Reshaping an antibody against a staphylococcal mobilization protein

Let's begin with the surface our antibody covers. It belongs to a mobilization protein from Staphylococcus gallinarum, and it is mostly helical, with charged and polar side chains surrounding patches of hydrophobic ones. Every complex here is modeled, and every binding outcome is a prediction drawn from those models, never a measurement.

The target sequence: MNELKNENSKLREENKDMSETLARANEFIKDLKKHLDNALDVIKVIREIFEKLEQVLGRNKYQHLMNDVSRDNGRMIKAIQILDKQIHPEEYQEEKNTQKRDRGRGR

The starting antibody Fv: VH: EVQLQQSGTVLARPGASVKMSCKASGYISDNIQIHWVKQRPGQGLEWIGTIQIQLRLKSYNQKFKGKAKLTAVTSASTAYMEVSSLTNEDSAVYYCTRLIIDGDKNYIYWGQGTSVTVSS VL: DVLMTQTPLSLPVSLGDQASISCRSSQSLLDSDGDNELEWYLQKPGQSPKLLIYKGSNRASGVPDRFSGSGSGTDFTLKISRVEAEDLGVYYCFQPHKGNTFGGGTKLEIK

Predicted structure:
């Protein structure tokens, strides 16, 4: 084989390796999208439950519950807010159009 | 000091919508629950619904489902209420209120009210 | 829904009189901790309502001790031991226990 055939064979091997890497990355992305869809479904159910809790517990006990949840679960609250933007993008349009600042917290 | 500042007086036509605001200040927390109350001229008080600003969790008086829509802008600590398909029965002062619990004491704050007049 | 029935509708008084306002709920307002989830508000003409009593009998901050709340379960009373001019207005009971409902109001006025 001349030098051109050797170089061509090496480039084909590199292209195959890059193609296999890209395929693995695409499968990983597909799996992450599936997990995200499942998480969005769970968040939707959790929100429906919490929206019923004010009626079930009453205003005072609901306020206590949400104070405790907010204090003890700040990372979870932030995650729910991020995912909620994907479920209800229309409810966040005003926030996009207004001046943004750090999230309010009582700490 | 804790305050709820409401938007100004609205004059509207039948069939239109009005959107009013309630901005919380003075005690900002990760749990701001705003309640809305209606009072027609010379009439009593009527609870409309509530929104938790951070998660936009909502609960409505069944009477006001479809009539009132609650929204919020978390970064501004502001709740909004939109009243749609206005009729003369929607002419009222609309209040927002907020509960703060400190130990075994309850503190309840009221906005100054937003007057809405619907006229043909 | 919890119905709140307030009596009387109008209560004419002379200054210095004792006044008594009744509120009855269609369901018990007693929670699992033994707290009566009932509030009393005063609304003066042209003003927002102001909290007087919470949990049936607790005076809110800054409320004079001539105001007292009593009762339990379904029957509640607001008493004003000596009515002053600043006490005139409309009184509302309110339950945040199940749903959120106001009583119809009691107008305290000079006879």
């Amino acid at each position: 084989m001349n030098e051109l055939k050797n170089e061509n064979s090496k480039l084909r091997e590199e292209n195959k390796d890059m193609s296999e890497t890209l395929a693995r990355a695409n499968e990983f992305i597909k799996d992450l999208k599936k997990h995200l869809d499942n998480a969005l479904d769970v968040i939707k159910v959790i929100r429906e439950i919490f929206e019923k809790l004010e009626q079930v517990l009453g205003r005072n006990k609901y306020q206590h519950l949400m104070n405790d949840v907010s204090r003890d679960n700040g990372r979870m609250i932030k995650a729910i807010q991020i995912l909620d933007k994907q479920i209800h993008p229309e409810e966040y349009q005003e926030e996009k159009n207004t001046q943004k600042r750090d999230r309010g917290r009582g700490r | 000091e804790v305050q709820l500042q409401q938007s100004g007086t609205v004059l509207a036509r039948p069939g239109a919508s009005v959107k009013m605001s309630c901005k919380a200040s003075g005690y900002i927390s990760d749990n701001i629950q705003i309640h809305w109350v209606k009072q027609r001229p010379g009439q009593g008080l009527e609870w409309i619904g509530t929104i938790q600003i951070q998660l936009r969790l909502k609960s409505y008086n069944q009477k006001f489902k479809g009539k009132a829509k609650l929204t919020a802008v978390t970064s501004a600590s502001t709740a909004y209420m939109e009243v749609s398909s206005l009729t003369n029965e929607d002419s009222a002062v609309y209040y927002c209120t907020r509960l703060i619990i400190d130990g075994d004491k309850n503190y309840i704050y009221w906005g100054q009210g937003t007057s809405v007049t619907v006229s043909s | 829904d919890v119905l709140m029935t307030q009596t009387p509708l109008s209560l004419p008084v002379s200054l210095g009189d004792q006044a008594s306002i009744s509120c009855r709920s269609s369901q018990s307002l007693l929670d699992s901790d033994g707290d009566n989830e009932l509030e009393w508000y005063l609304q003066k003409p042209g003003q927002s309502p102001k909290l007087l009593i919470y949990k049936g009998s607790n005076r809110a901050s800054g409320v004079p001790d001539r105001f007292s709340g009593s009762g339990s379960g379904t029957d509640f009373t607001l008493k004003i031991s000596r009515v002053e001019a600043e006490d005139l207005g409309v009184y509302y009971c309110f339950q945040p226990h199940k749903g959120n409902t106001f009583g119809g109001g009691t107008k305290l006025e000079i006879k």

Numbering runs sequentially along each chain, without an antibody numbering scheme. Antibody residues are marked heavy or light, and unmarked residues belong to the target. At the outset, heavy CDR-H2 reaches R47, F50, I77 and the loop around Y92, while CDR-H1 meets Y62 and M66. CDR-H3 and the light chain gather around R59 through H64. Each trial applies its swaps to the running best and is compared with it.

Trial 1. Our model suggests that heavy L55R/light S32I hinders recognition of the target. Heavy L55, in CDR-H2, nestles against I77, I80 and Q81, and its backbone hydrogen-bonds to R47. Arginine keeps only I77, and a charge probably suits this greasy patch poorly. In CDR-L1, light position 32 just grazes K61 either way.

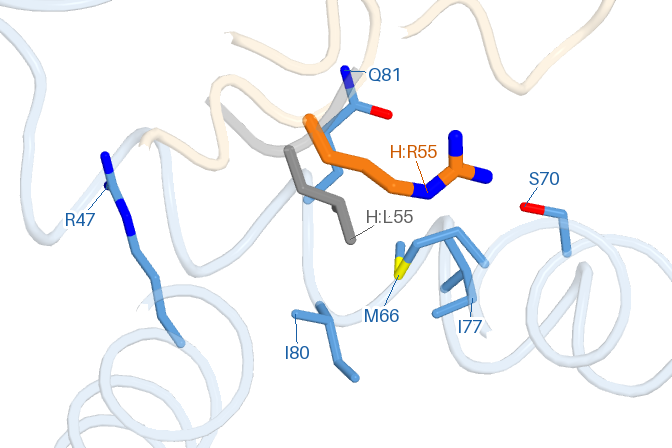
Heavy L55R near target R47, I77, I80 and Q81, with the old side chain gray, the new one orange and target residues blue. Dashes in these pictures mark polar contacts in a single prediction; the text follows the consensus of the predictions, so the two can differ.

Trial 2. Scoring heavy L55F/light P96S suggests poorer binding. Phenylalanine stays with I77 and I80 but trades Q81 for M66. In CDR-L3, serine adds a hydrogen bond to N60 while losing the proline's backbone-to-backbone bond with R59. Proline's rigidity may hold that loop in place, though either swap could be responsible.

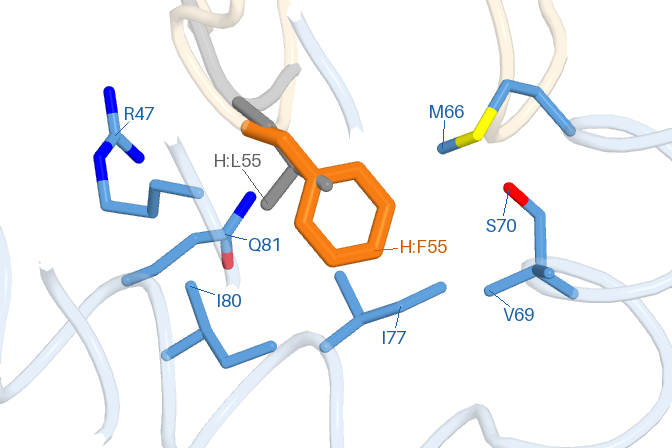
Heavy L55F beside target M66, I77, I80 and Q81.

Trial 3. There is reason to expect that heavy H35F/heavy L57Y makes binding stronger. Neither position changes partners: heavy 35, in CDR-H1, still lies against R59, and heavy 57, in CDR-H2, against R47, F50 and E51. Broad aromatic faces may cover these residues more snugly, and heavy Q33 also gains contact with Q63 and M66. We carry both swaps forward in a new running best.

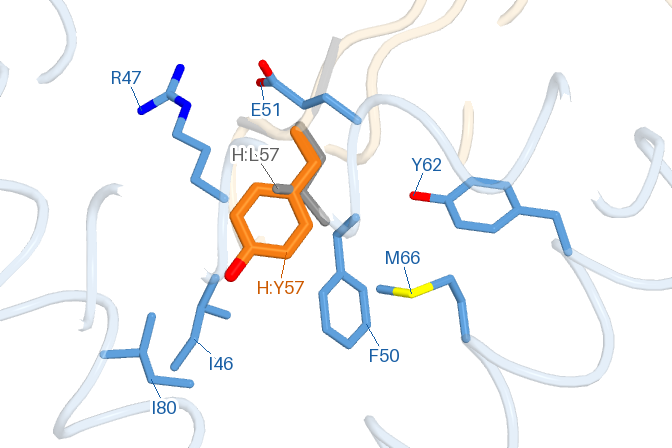
Heavy L57Y with target R47, F50 and E51.

Trial 4. When introduced into this binder, heavy Y57L/light E37Q is predicted to impair binding. Leucine retains the tyrosine's partners and adds M66, while light Q37 forms a hydrogen bond to N60, which the glutamate only brushed. Heavy Q33 loses its hydrogen bond to Q63. The added contacts don't explain the decline, which hints that the tyrosine ring is useful.

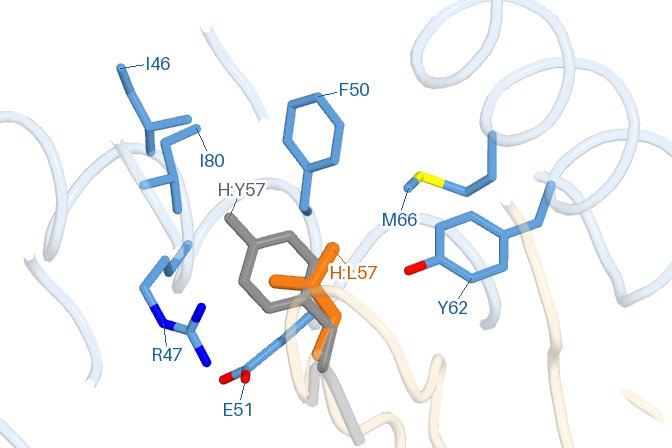
Heavy Y57L among target R47, F50, E51 and M66.

Trial 5. Under heavy N31S/heavy L99Y, modeled binding is essentially unaffected. In CDR-H1, serine still touches M66 but drops the asparagine's hydrogen bond to N67. In CDR-H3, tyrosine stays against R59 and Q63 and exchanges a backbone bond to Q63 for a hydrogen bond to N60. Gains and losses may cancel, and the running best stands.

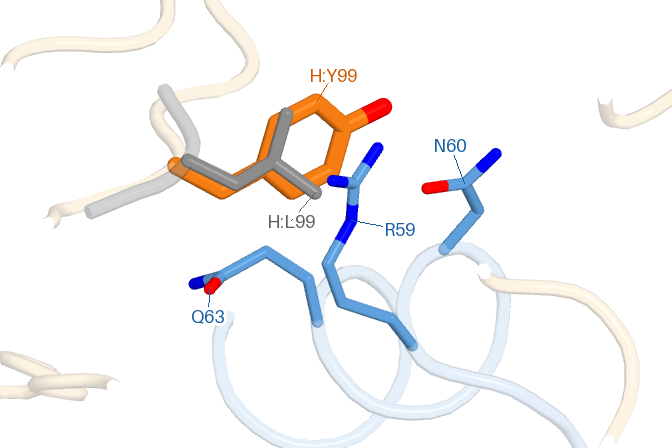
Heavy L99Y next to target R59, N60 and Q63.

Trial 6. Our model suggests that heavy N31Y/heavy K58R weakens recognition. Tyrosine spreads over Q63 and M66 without bonding to N67, and heavy Q33 loses those same two neighbors, perhaps through crowding. In CDR-H2, arginine preserves the lysine's salt bridge to E91, but the backbone bond to E51 goes.

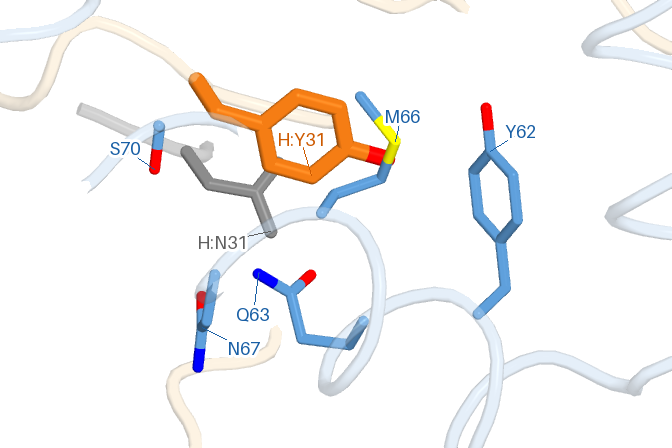
Heavy N31Y beside target Q63, M66 and N67.

Trial 7. Scoring heavy T50K/heavy K58W suggests much poorer binding. Heavy T50, in CDR-H2, rests against E54 and hydrogen-bonds to it, and lysine substitutes a salt bridge. Tryptophan touches H88 but gives up both the E91 salt bridge and the E51 backbone bond. Heavy Q33 and heavy Q52 also leave M66, so two larger side chains may be disturbing the surrounding fit.

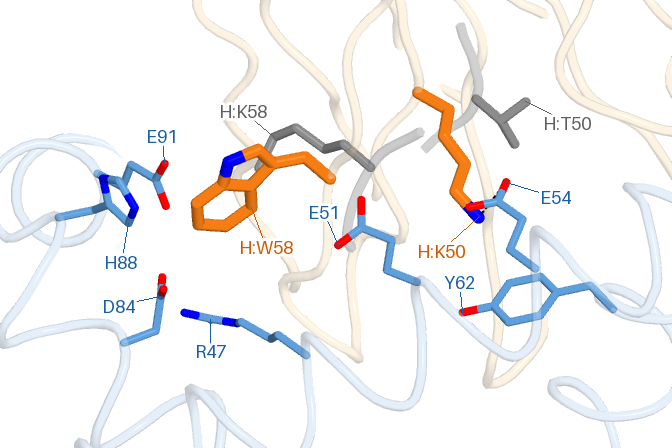
Heavy K58W and heavy T50K with target E51, E54, H88 and E91.

Trial 8. There is reason to expect that heavy L55H/light N100D makes binding weaker. The more polar histidine abandons I77 and I80 for M66. In CDR-L3, aspartate puts a negative charge beside E54, where asparagine offered a hydrogen bond, and heavy T50 loses its bond to E54 too. Lost hydrophobic contact and charge repulsion are both plausible costs.

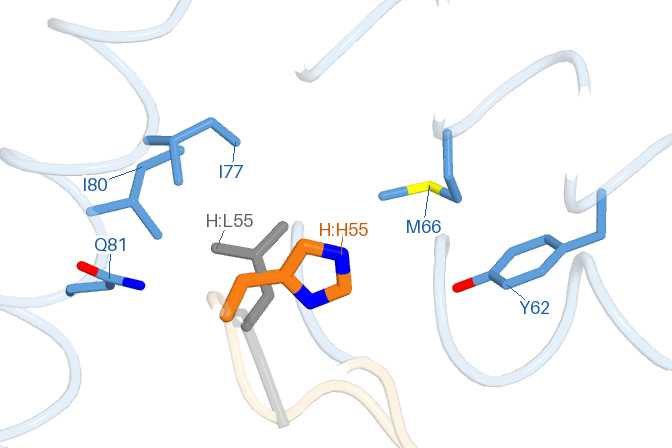
Heavy L55H near target M66, I77 and I80.

Trial 9. Introducing heavy I101L/light N100R has little predicted effect on binding. In CDR-H3, leucine meets Q63 and H64 just as isoleucine does. Arginine replaces the hydrogen bond to E54 with a salt bridge and leans on R59, while heavy T50 loses its bond to E54. So an attractive charge pair need not bring a net gain, and we keep the running best.

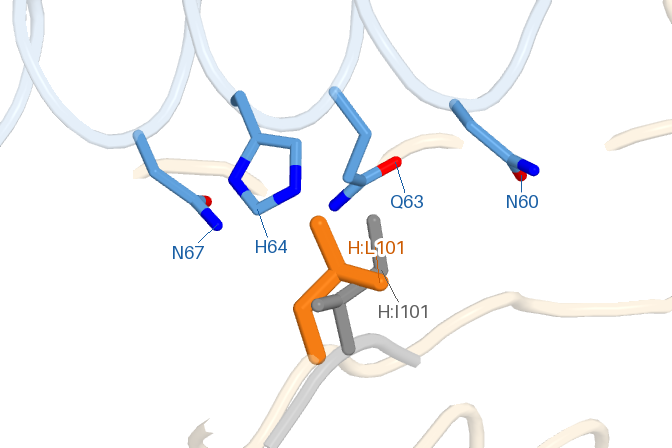
Heavy I101L against target Q63 and H64.

Trial 10. Under heavy T50K/heavy Y57E, binding is predicted to be worse. Lysine again forms a salt bridge to E54. Glutamate leaves the tyrosine's place by R47, F50 and E51, hydrogen-bonding to Y62 but sitting near the negative E54. An acid seems a poor substitute for that ring, although the lysine may share the blame.

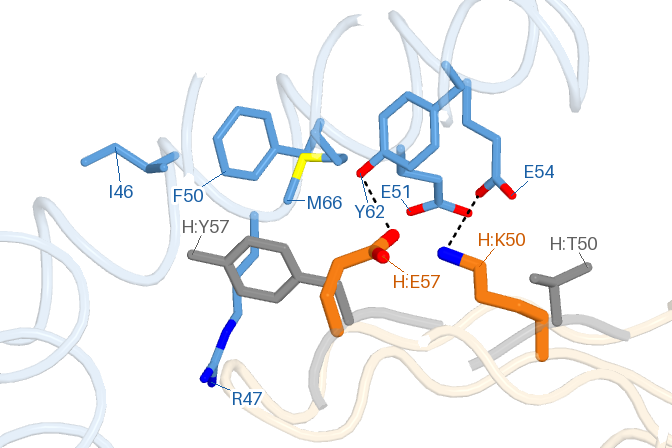
Heavy Y57E and heavy T50K with target R47, F50, E51, E54 and Y62.

Trial 11. Our model suggests that heavy S59Y/heavy I101S leaves recognition about the same. In CDR-H2, tyrosine extends the serine's contact with E54 to include Q55, while heavy S101 scarcely reaches the isoleucine's partners, Q63 and H64. Either these contacts matter little or the changes offset each other. Neither swap is kept.

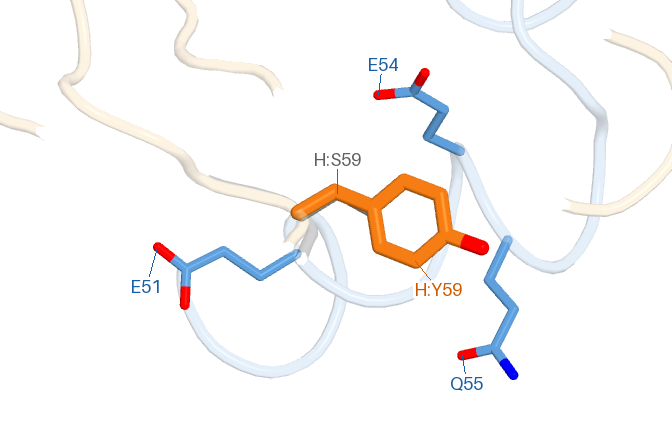
Heavy S59Y alongside target E54 and Q55.

Trial 12. Scoring heavy Q52P/light P96R suggests far poorer binding, though the model cannot place this antibody reliably. Before the swaps, heavy Q52 in CDR-H2 touches M66 and light P96 holds R59. A new proline could distort CDR-H2, and arginine could repel R59, but without a trustworthy structure both ideas remain guesses.

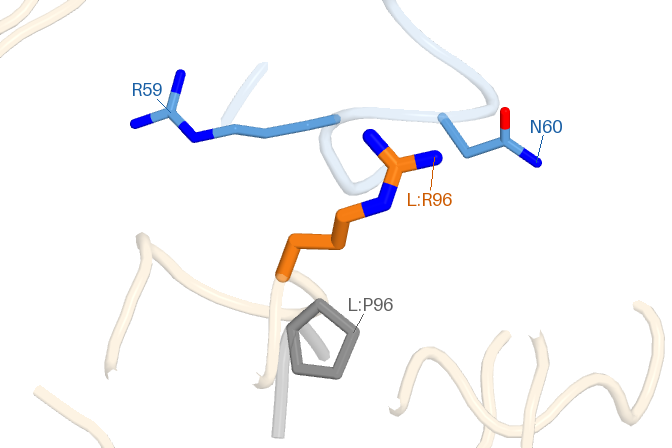
Light P96R with target R59 and N60.

Trial 13. There is reason to expect that heavy N106T/light E39A makes binding neither stronger nor weaker. Heavy N106, in CDR-H3, only skims R59 and N60, and threonine makes no lasting contact. Alanine removes the light chain's salt bridge to R59, but heavy T97 picks up a hydrogen bond to that arginine, possibly compensating. The running best stays.

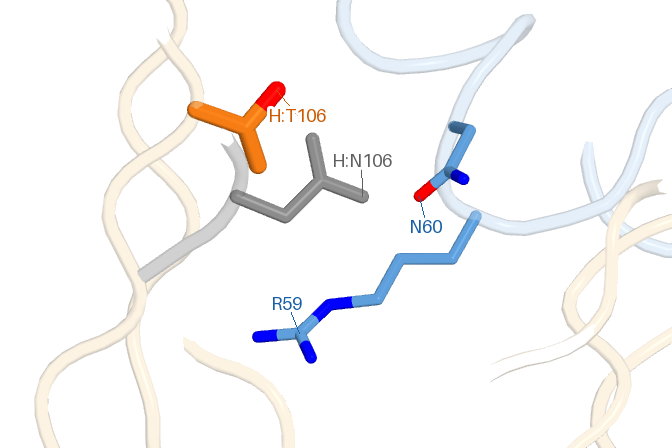
Heavy N106T near target R59 and N60.

Trial 14. When introduced into this binder, heavy L55A/heavy Y57W is expected to impair binding. Alanine is too short to retain the leucine's hold on I77 and I80. Tryptophan keeps F50 but turns from R47 and E51 toward M66, V69 and I80, and the neighboring backbone bonds to R47 and E51 disappear. Bulk at one position apparently cannot make up for these losses.

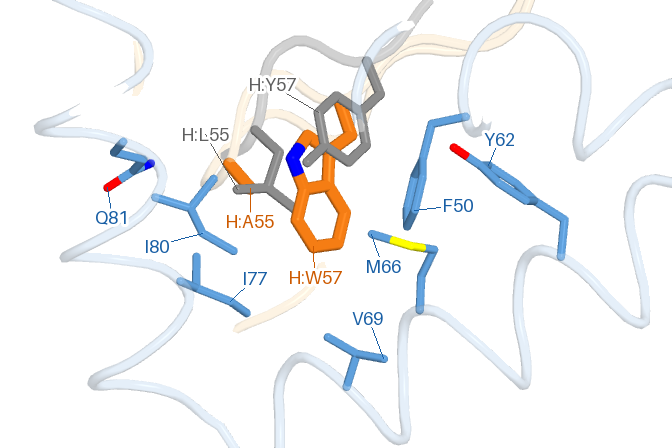
Heavy Y57W and heavy L55A among target F50, M66, V69, I77 and I80.

Trial 15. Under heavy R56F/light S32N, predicted binding is better. Heavy R56, in CDR-H2, touches Y92, forms a salt bridge with E95 and has hydrogen bonds involving R47 and E91. Phenylalanine gives up those polar links and lies against E91 and Y92, while heavy D30 gains a hydrogen bond to the G74 backbone. Light N32 loses the serine's bond to K61, so the aromatic contact is the likelier benefit, though it isn't tested alone. Both swaps join the running best.

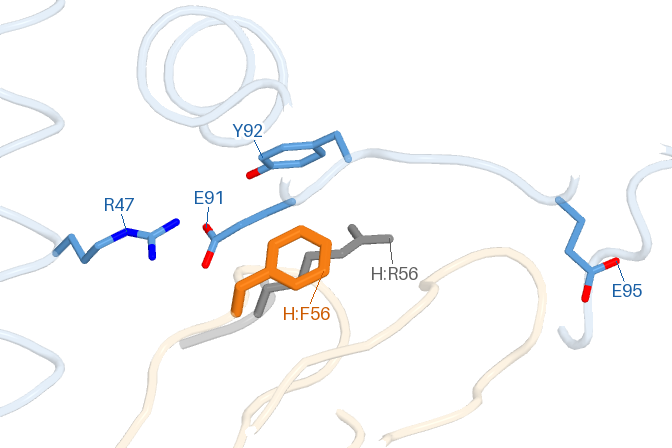
Heavy R56F with target R47, E91, Y92 and E95.

Trial 16. Our model suggests that heavy F56R/heavy Y57L greatly hinders recognition. Arginine recovers the E95 salt bridge and the backbone bond to R47, and leucine again adds M66 to the tyrosine's partners, while heavy D30 lets go of G74. The restored polar contacts do not rescue the design, which supports a role for the adjacent rings without separating their contributions.

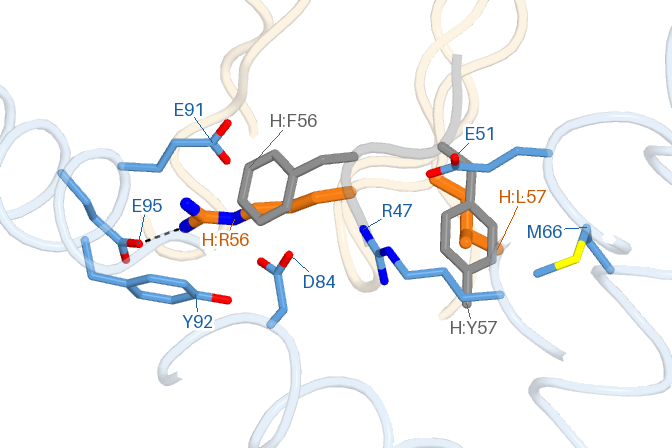
Heavy Y57L and heavy F56R with target R47, E51, M66, E91, Y92 and E95.

The best design overall is the one from trial 15. It carries heavy H35F/heavy R56F/heavy L57Y/light S32N, has a confidently modeled interface, and is predicted to bind better than the starting antibody.

The final sequence: VH: EVQLQQSGTVLARPGASVKMSCKASGYISDNIQIFWVKQRPGQGLEWIGTIQIQLFYKSYNQKFKGKAKLTAVTSASTAYMEVSSLTNEDSAVYYCTRLIIDGDKNYIYWGQGTSVTVSS VL: DVLMTQTPLSLPVSLGDQASISCRSSQSLLDNDGDNELEWYLQKPGQSPKLLIYKGSNRASGVPDRFSGSGSGTDFTLKISRVEAEDLGVYYCFQPHKGNTFGGGTKLEIK

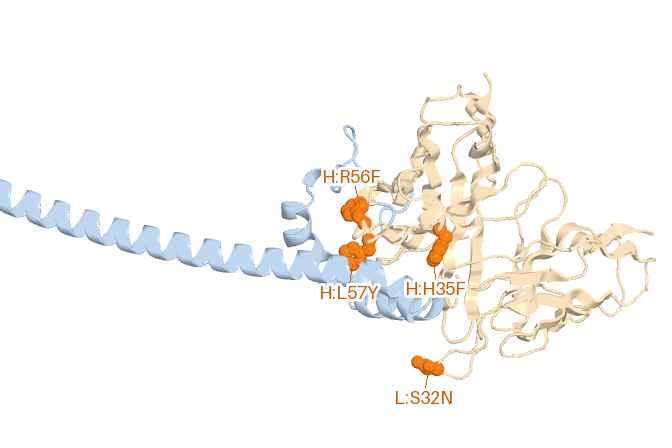
The whole final complex, with the target pale blue, the binder pale orange and side chains that differ from the start as orange spheres.

So what does this target want? Remembering that every trial pairs two swaps, the predictions favor a hydrophobic run in CDR-H2: heavy L55 on I77 and I80, heavy F56 beside E91 and Y92, and heavy Y57 across R47, F50 and E51. Heavy K58 follows with a salt bridge to E91. Around R59, they favor aromatic heavy F35 and rigid light P96. At E54, small neutral partners, heavy T50 and light N100, are enough, and light D31 and light D33 supply negative charge for K61. Heavy positions 59, 99, 101 and 106 and light 39 appear more forgiving.

The predictions argue against replacing heavy L55, heavy Y57, heavy K58 or light P96 with any of the alternatives tried. They also discourage lysine at heavy 50, proline at heavy 52 and an acid facing E54. Above all, they favor well-fitted aromatic and hydrophobic side chains over additional salt bridges, even on this highly charged surface.